Minibinder design against a LysR substrate-binding domain

The starting design was a 65-residue helical minibinder, modelled with its first and third helices and neighbouring loops against a LysR substrate-binding domain-containing protein from unclassified Roseateles. The target sequence may represent just one domain of that protein. None of these binders was made or assayed, so every structure and every effect on binding described here is a prediction.

Target sequence: MFPSARRRGVIRRWVASRLGLRLLAKPAPSRHNALAYIAGHHGLAAKGLIEAIPDSGGLEALCLQALGLGLRSRVVRLEAGSLNRLQLPCLVQHEQLGWMPLVAVHEAHVTVQHPLQGRVSLPRDAWAMAFMGLALEFRPAP

Starting design: MYSREEIKRMARGFLASVDYEDPDAEAEGERLLRLLEDNRSKFTPNAFRNYREGLEFAIRQARRR

Folding the sequences together gives this model.
């Protein structure tokens, strides 16, 4: 039985209709989608690069890619249980799936923009098993 | 001999808590990176890359001090 099932009768997925044509052609890399989400939150996505942003390169490359979209970034290291201090939305690193937006932090759950499923809520203990302890916070570059 | 889960726990613990001004920080990061590399077959390519990149970042930060 999944924990807290009565609060999750139907997990609302991000409706793929906004991205439906992209799913048919070939999904964009997950880093691309993560940065597009953050840039869109700050009002930058309509003027950003249309070219796909690859999943390659380390954290410094990710920061440069964000800067190219008009986002200044700050690396944040987190001990377990410290997610409440993050400025949201931010990017958090999943050990298998890479960087994804963290949208909300609640007592028992986190909400992320999952690279395959869109917006989902995950139990904090399940997230903690895969979370690498690194986040990126963003604000618009001057 | 370490399992995949033990290696993950050590790497995440190090990444979350390392004091870059600790004179041993670079060496510990390098030790964990070698441990990860010696156990590459226990990881998917994505997970291996993500842990390697995290440890490399921490090592570079420790070297700047």
């Amino acid at each position: 039985m999944f924990p807290s099932a009565r609060r999750r009768g139907v997990i609302r997925r991000w409706v793929a209709s906004r991205l439906g044509l992209r799913l048919l052609a070939k999904p964009a890399p997950s880093r691309h989608n993560a940065l597009a989400y953050i840039a869109g939150h700050h009002g930058l996505a309509a003027k950003g690069l249309i070219e796909a942003i690859p999943d390659s390169g380390g954290l410094e490359a990710l920061c440069l890619q964000a800067l190219g979209l008009g986002l200044r970034s700050r690396v944040v290291r987190l001990e377990a249980g410290s997610l409440n201090r993050l400025q949201l939305p931010c990017l958090v690193q999943h050990e298998q799936l890479g960087w994804m937006p963290l949208v909300a932090v609640h007592e028992a759950h986190v909400t992320v923009q999952h690279p395959l499923q869109g917006r989902v809520s995950l139990p904090r203990d399940a997230w903690a098993m895969a979370f690498m302890g690194l986040a990126l916070e963003f604000r618009p570059a001057p | 001999m370490y399992s995949r889960e033990e290696i993950k726990r050590m790497a995440r613990g190090f990444l979350a808590s390392v004091d870059y001004e600790d004179p041993d920080a670079e060496a510990e990061g390098e030790r964990l990176l070698r441990l990860l590399e010696d156990n590459r077959s226990k990881f998917t390519p994505n997970a291996f890359r993500n842990y390697r990149e995290g440890l490399e970042f921490a090592i570079r930060q420790a070297r700047r001090r």

Several binder residues converged on E95, in a target loop. K8 and R12 of helix 1 formed salt bridges with it, while in helix 3, Y51 hydrogen bonded to it and N50 to its backbone. R12, N50 and Y51 also rested against the target's M132, and the binder's T44 and N46 met the target's Q96. Further along helix 3, F57 lay against the target's L59 and E60, and R60 and R64 paired with that glutamate. The binder's loop residues V18 and Y20 contacted the target's R77. Each variant carried one mutation, made on the running best and compared with it.

Variant 1. Y to I at position 51, in helix 3, gave a poorer predicted binder. The tyrosine had hydrogen bonded to the target's E95 and lain against both E95 and M132. With isoleucine, the binder could not be placed on the target with confidence. Isoleucine is shorter and has no hydroxyl, so the loss of both reach and a polar partner for E95 was a likely cause. The starting design remained the running best.

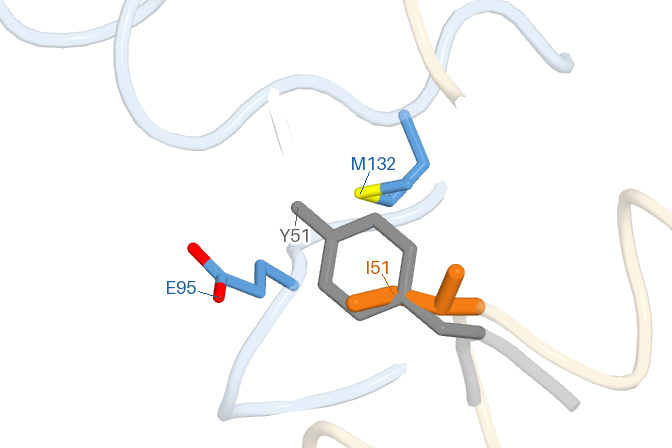
Y to I at position 51 beside the target's E95 and M132, with the old side chain in gray, the new one in orange and target residues in blue. Only one of the repeated predictions is pictured each time, with dashes for its possible hydrogen bonds; the text goes by what most predictions agree on, which may be fewer bonds.

Variant 2. R to V at position 12, in helix 1, was predicted to impair binding. The arginine had formed a salt bridge with the target's E95, hydrogen bonded to the backbone of M129 and leaned on M132. No reliable binding arrangement emerged for the variant. A short, uncharged valine could supply neither polar interaction, which probably explained the decline. R12 was kept.

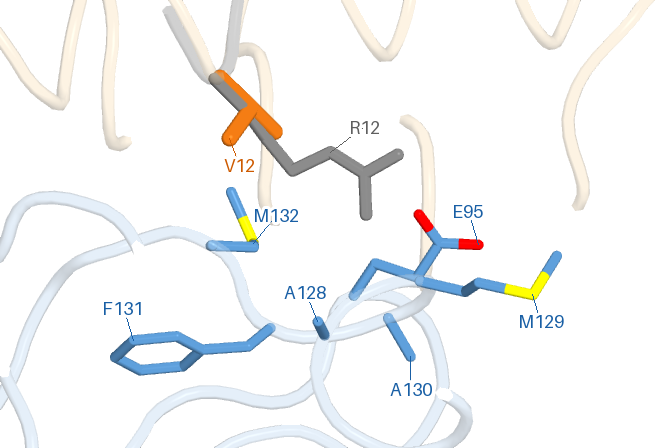
R to V at position 12, overlaid on the earlier design's pose, with the target's E95 and A128 to M132.

Variant 3. A to S at position 16, in helix 1, ranked higher. The alanine had only grazed the target's R77, L78 and E79, and the serine did the same while also brushing G133. A small polar side chain may have suited this partly charged edge of the site, but no new hydrogen bond appeared, and such faint contacts did not clearly explain the gain. This variant became the running best.

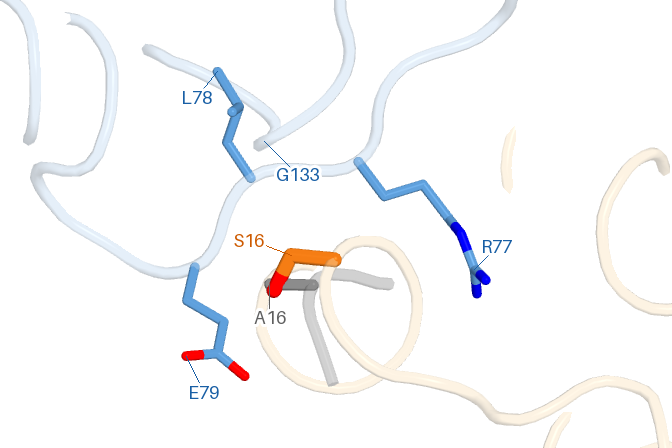
A to S at position 16, near the target's R77, L78, E79 and G133.

Variant 4. With N to Y at position 46, early in helix 3, the design was expected to be a much weaker binder. The asparagine had sat against the target's Q96, whereas the tyrosine variant had no dependable placement. A large aromatic ring may have been hard to fit beside the target loop carrying E95 and Q96. The mutation was dropped.

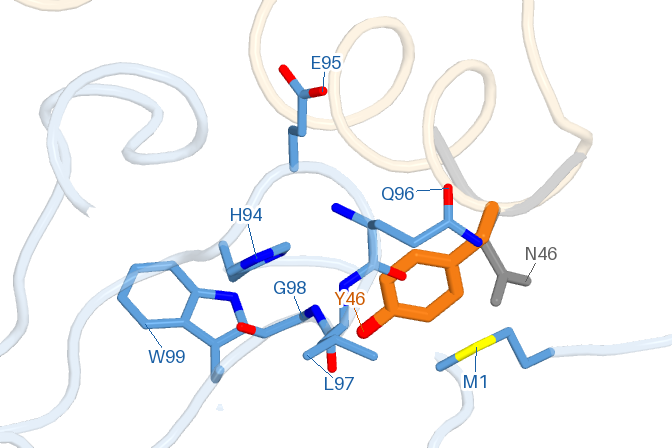
N to Y at position 46, overlaid on the earlier design's pose, with the target's M1 and H94 to W99.

Variant 5. E to I at position 53, in helix 3, ranked far lower. The glutamate had lain against the target's G58, and after the mutation the position of the whole binder was uncertain. Glycine offers little more than backbone to rest on, which may have suited a flexible, polar side chain better than a branched, hydrophobic one. That one contact did not readily account for so large an effect. E53 stayed.

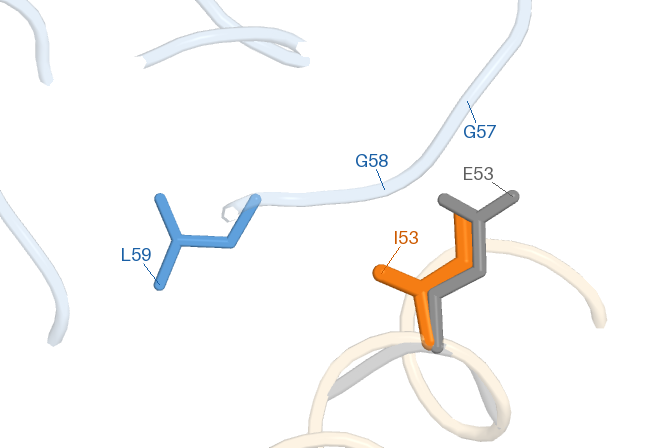
E to I at position 53, overlaid on the earlier design's pose, with the target's G57, G58 and L59.

Variant 6. N to V at position 50, in helix 3, was predicted to impair binding severely. The asparagine had hydrogen bonded to the backbone of the target's E95 while fitting against E95 and M132. The valine variant yielded no trustworthy model of the complex. Valine is similar in size but has no polar group, which suggested that the position needed an amide able to meet the target backbone. The running best was unchanged.

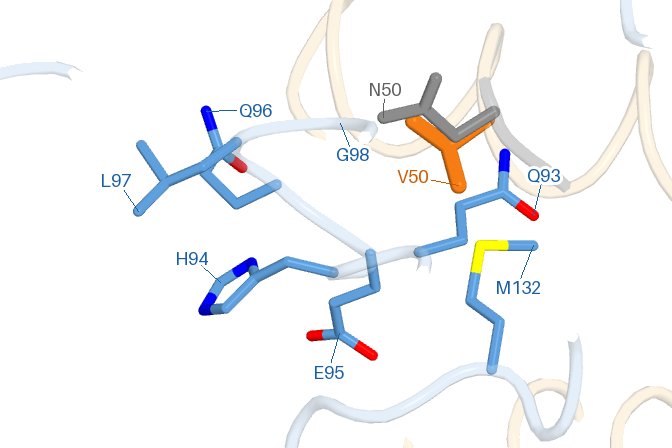
N to V at position 50, overlaid on the earlier design's pose, with the target's Q93 to G98 and M132.

Variant 7. S to A at position 17, at the end of helix 1, produced a far poorer predicted binder. The serine had made only glancing contact with the target's R77, yet the variant could not be positioned reliably. The contacts did not explain this. The hydroxyl may have helped shape the turn into the binder loop carrying V18 and Y20, though that was conjecture. S17 was retained.

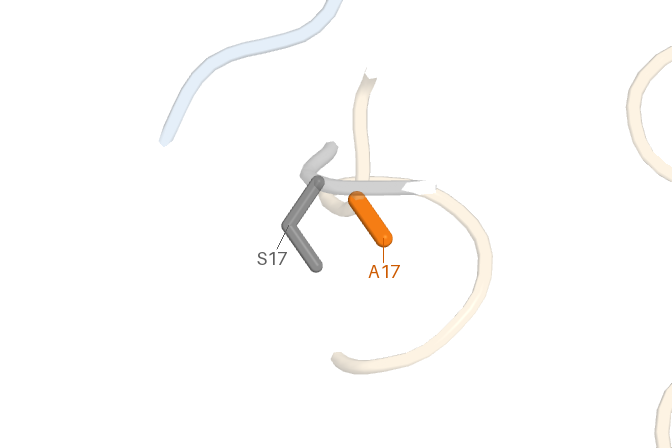
S to A at position 17, with no target residue close enough to be drawn.

Variant 8. F to H at position 57, in helix 3, ranked much lower. The phenyl ring had rested on L59 and E60 in a target helix, and with histidine no convincing bound arrangement was found. Histidine is aromatic too, but smaller and more polar, so it was probably a poor cover for the leucine. Phenylalanine was kept.

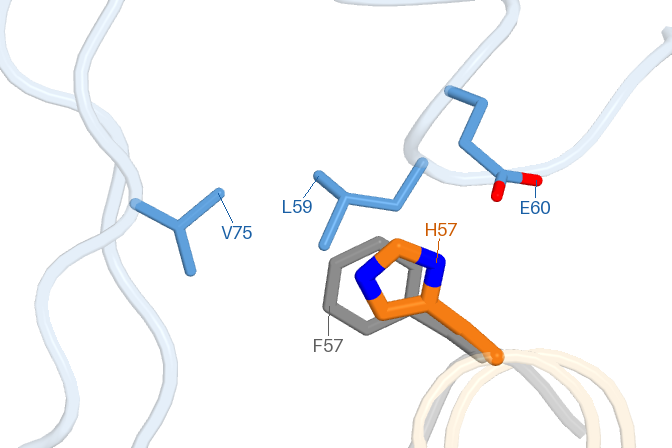
F to H at position 57, overlaid on the earlier design's pose, with the target's L59, E60 and V75.

Variant 9. G to S at position 54, in helix 3, was expected to make a much stronger binder. The glycine had no consistent contact with the target, while the serine hydrogen bonded to Q93 on a target strand. The small hydroxyl appeared to reach a polar partner that had gone unused. Replacing a flexible glycine in mid-helix may also have steadied the helix. This variant, carrying S16 and S54, became the running best.

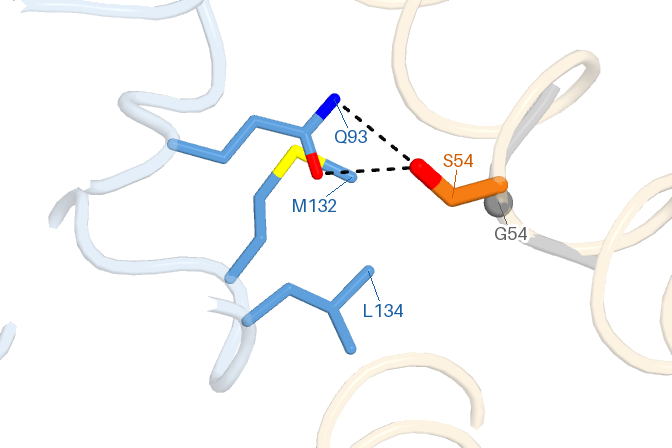
G to S at position 54, with the target's Q93, M132 and L134.

Variant 10. N to R at position 50 gave a much poorer predicted binder. The asparagine's hydrogen bond to the backbone of the target's E95, and its fit against E95 and M132, gave way to a complex that could not be modelled with confidence. Arginine can donate hydrogen bonds and complements glutamate in charge, but it is far longer. Together with variant 6, this suggested that the site needed a side chain both compact and polar. N50 stayed.

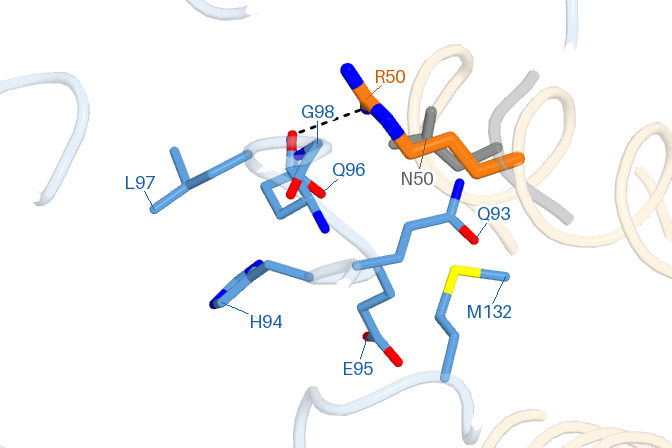
N to R at position 50, with the target's Q93 to G98 and M132.

Variant 11. Y to I at position 51, this time alongside S16 and S54, ranked far lower. The isoleucine still touched the target's M132 but lost the tyrosine's hydrogen bond and close fit with E95. The disturbance spread: the binder's R12 lost its salt bridge to E95, and N50 no longer nestled against E95 or M132. A new hydrogen bond from K8 to the backbone of the target's M129 evidently did not compensate. Tyrosine seemed to help organize its neighbours around E95, and it was retained.

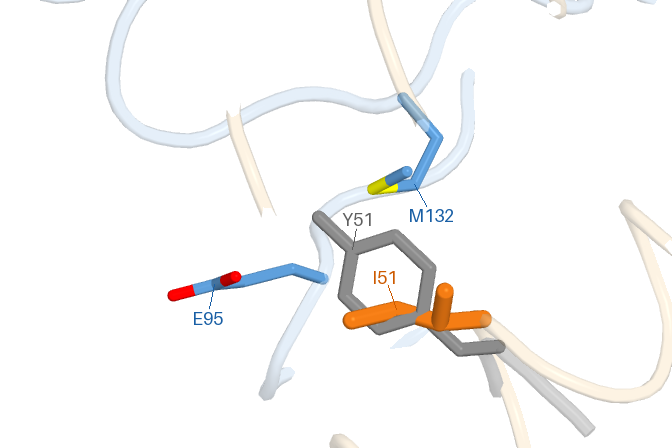
Y to I at position 51 in the design carrying S16 and S54, with the target's E95 and M132.

Variant 12. T to I at position 44, in the loop before helix 3, left predicted binding about the same. The threonine had hydrogen bonded to the target's Q96 and sat against it, whereas the isoleucine only skimmed it. The binder's K8 also eased away from close contact with the target's E95. The hydrogen bond to Q96 thus appeared to contribute little, perhaps because water could take its place. The running best kept T44.

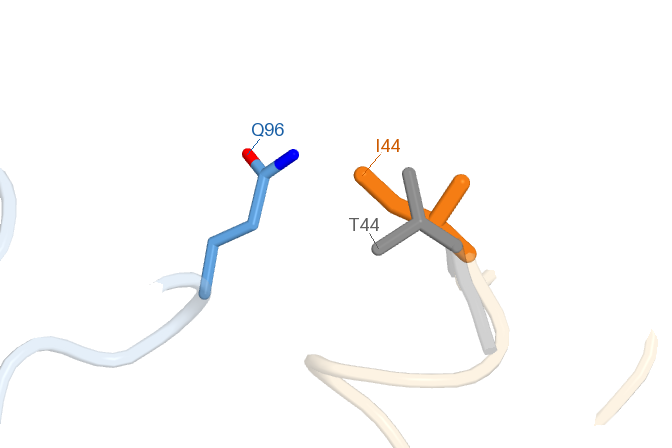
T to I at position 44, beside the target's Q96.

Variant 13. S to A at position 16, which restored the starting residue, was expected to yield a weaker binder. In the running best the serine lay against the target's L78, while the alanine made only faint contact with R77, L78, E79 and G133. This agreed with variant 3 and suggested that the slightly larger serine fitted this edge more closely. S16 was kept.

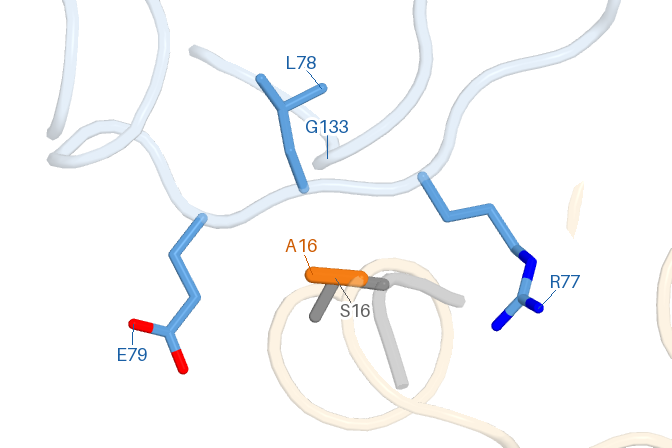
S to A at position 16, near the target's R77, L78, E79 and G133.

Variant 14. N to D at position 46 was predicted to improve binding. The asparagine had rested on the target's Q96, but the aspartate only brushed E95 and Q96, so the contacts did not explain the gain. Aspartate often stabilizes the first turn of a helix, and the benefit may have arisen within the binder. It also preserved the small size that tyrosine had exceeded in variant 4. D46 joined S16 and S54 in the running best.

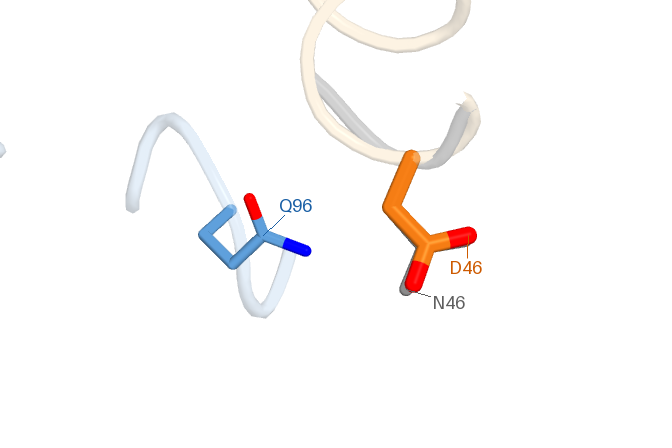
N to D at position 46, beside the target's Q96.

Variant 15. Y to K at position 51 ranked much lower. The lysine replaced the tyrosine's hydrogen bond to the target's E95 with a salt bridge and still touched M132, but it did not lie against E95 as the ring had. The binder's R12 lost its own salt bridge to E95 and gained a hydrogen bond to the backbone of the target's A128, while N50 lost its fit against M132. Isoleucine had disturbed the same neighbours, so the ring and its hydroxyl probably held this cluster together in a way that neither charge nor hydrophobic bulk could. Y51 remained.

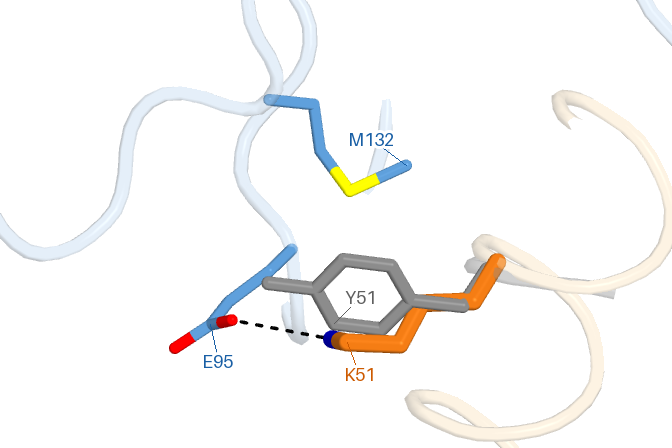
Y to K at position 51, with the target's E95 and M132.

Variant 16. R to N at position 49, in helix 3, gave a poorer predicted binder. Neither residue made a lasting contact with the target, so the interface offered no explanation. Asparagine is less favorable in a helix than arginine, and the lost positive charge may also have mattered. R49 was kept.

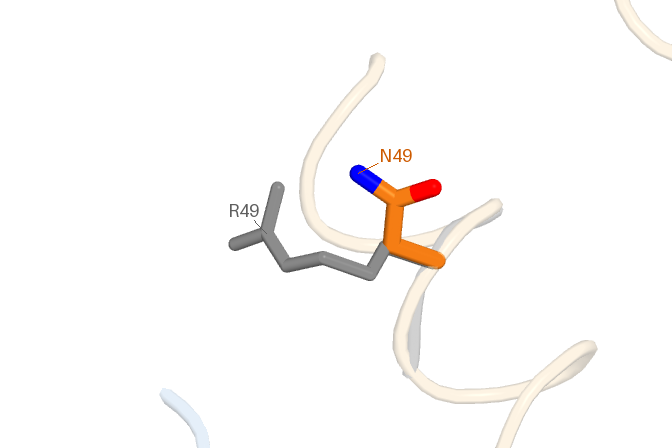
R to N at position 49, with no target residue close enough to be drawn.

The best design overall was variant 14, which carried three mutations: A to S at position 16, N to D at position 46 and G to S at position 54. It ranked far higher than the starting design, and its interface was predicted with confidence.

Final design: MYSREEIKRMARGFLSSVDYEDPDAEAEGERLLRLLEDNRSKFTPDAFRNYRESLEFAIRQARRR

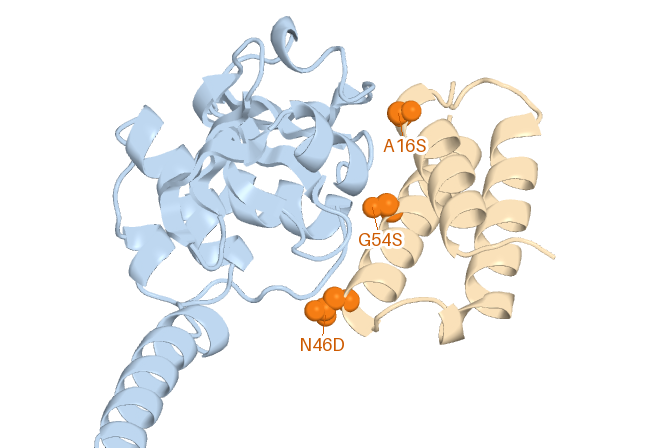
The whole final complex, with the target in pale blue, the binder in pale orange and the side chains that differ from the start as orange spheres.

The predictions favored a binder built around the target's E95 and M132. That called for a long, positive arginine at binder position 12, a compact amide at 50 to reach the target loop's backbone, and tyrosine at 51 to provide both a ring and a hydroxyl. They also favored serine at 54 to hydrogen bond with the target's Q93, and phenylalanine at 57 against the target's L59, E60 and V75. The salt bridges from K8 to the target's E95 and from R60 and R64 to its E60 persisted, as did the contacts of V18 and Y20 with its R77, but none of these binder positions was varied.

Around that core, the predictions preferred small polar residues, namely serine at 16 and 17 and aspartate at 46, along with glutamate at 53 and arginine at 49, for reasons the contacts left largely open. Position 44 tolerated isoleucine. They argued against a bulky ring at 46, a more polar ring at 57, branched hydrophobic residues at 12, 50, 51 and 53, and a positive charge at 50 or 51, however well it seemed to complement the target's E95.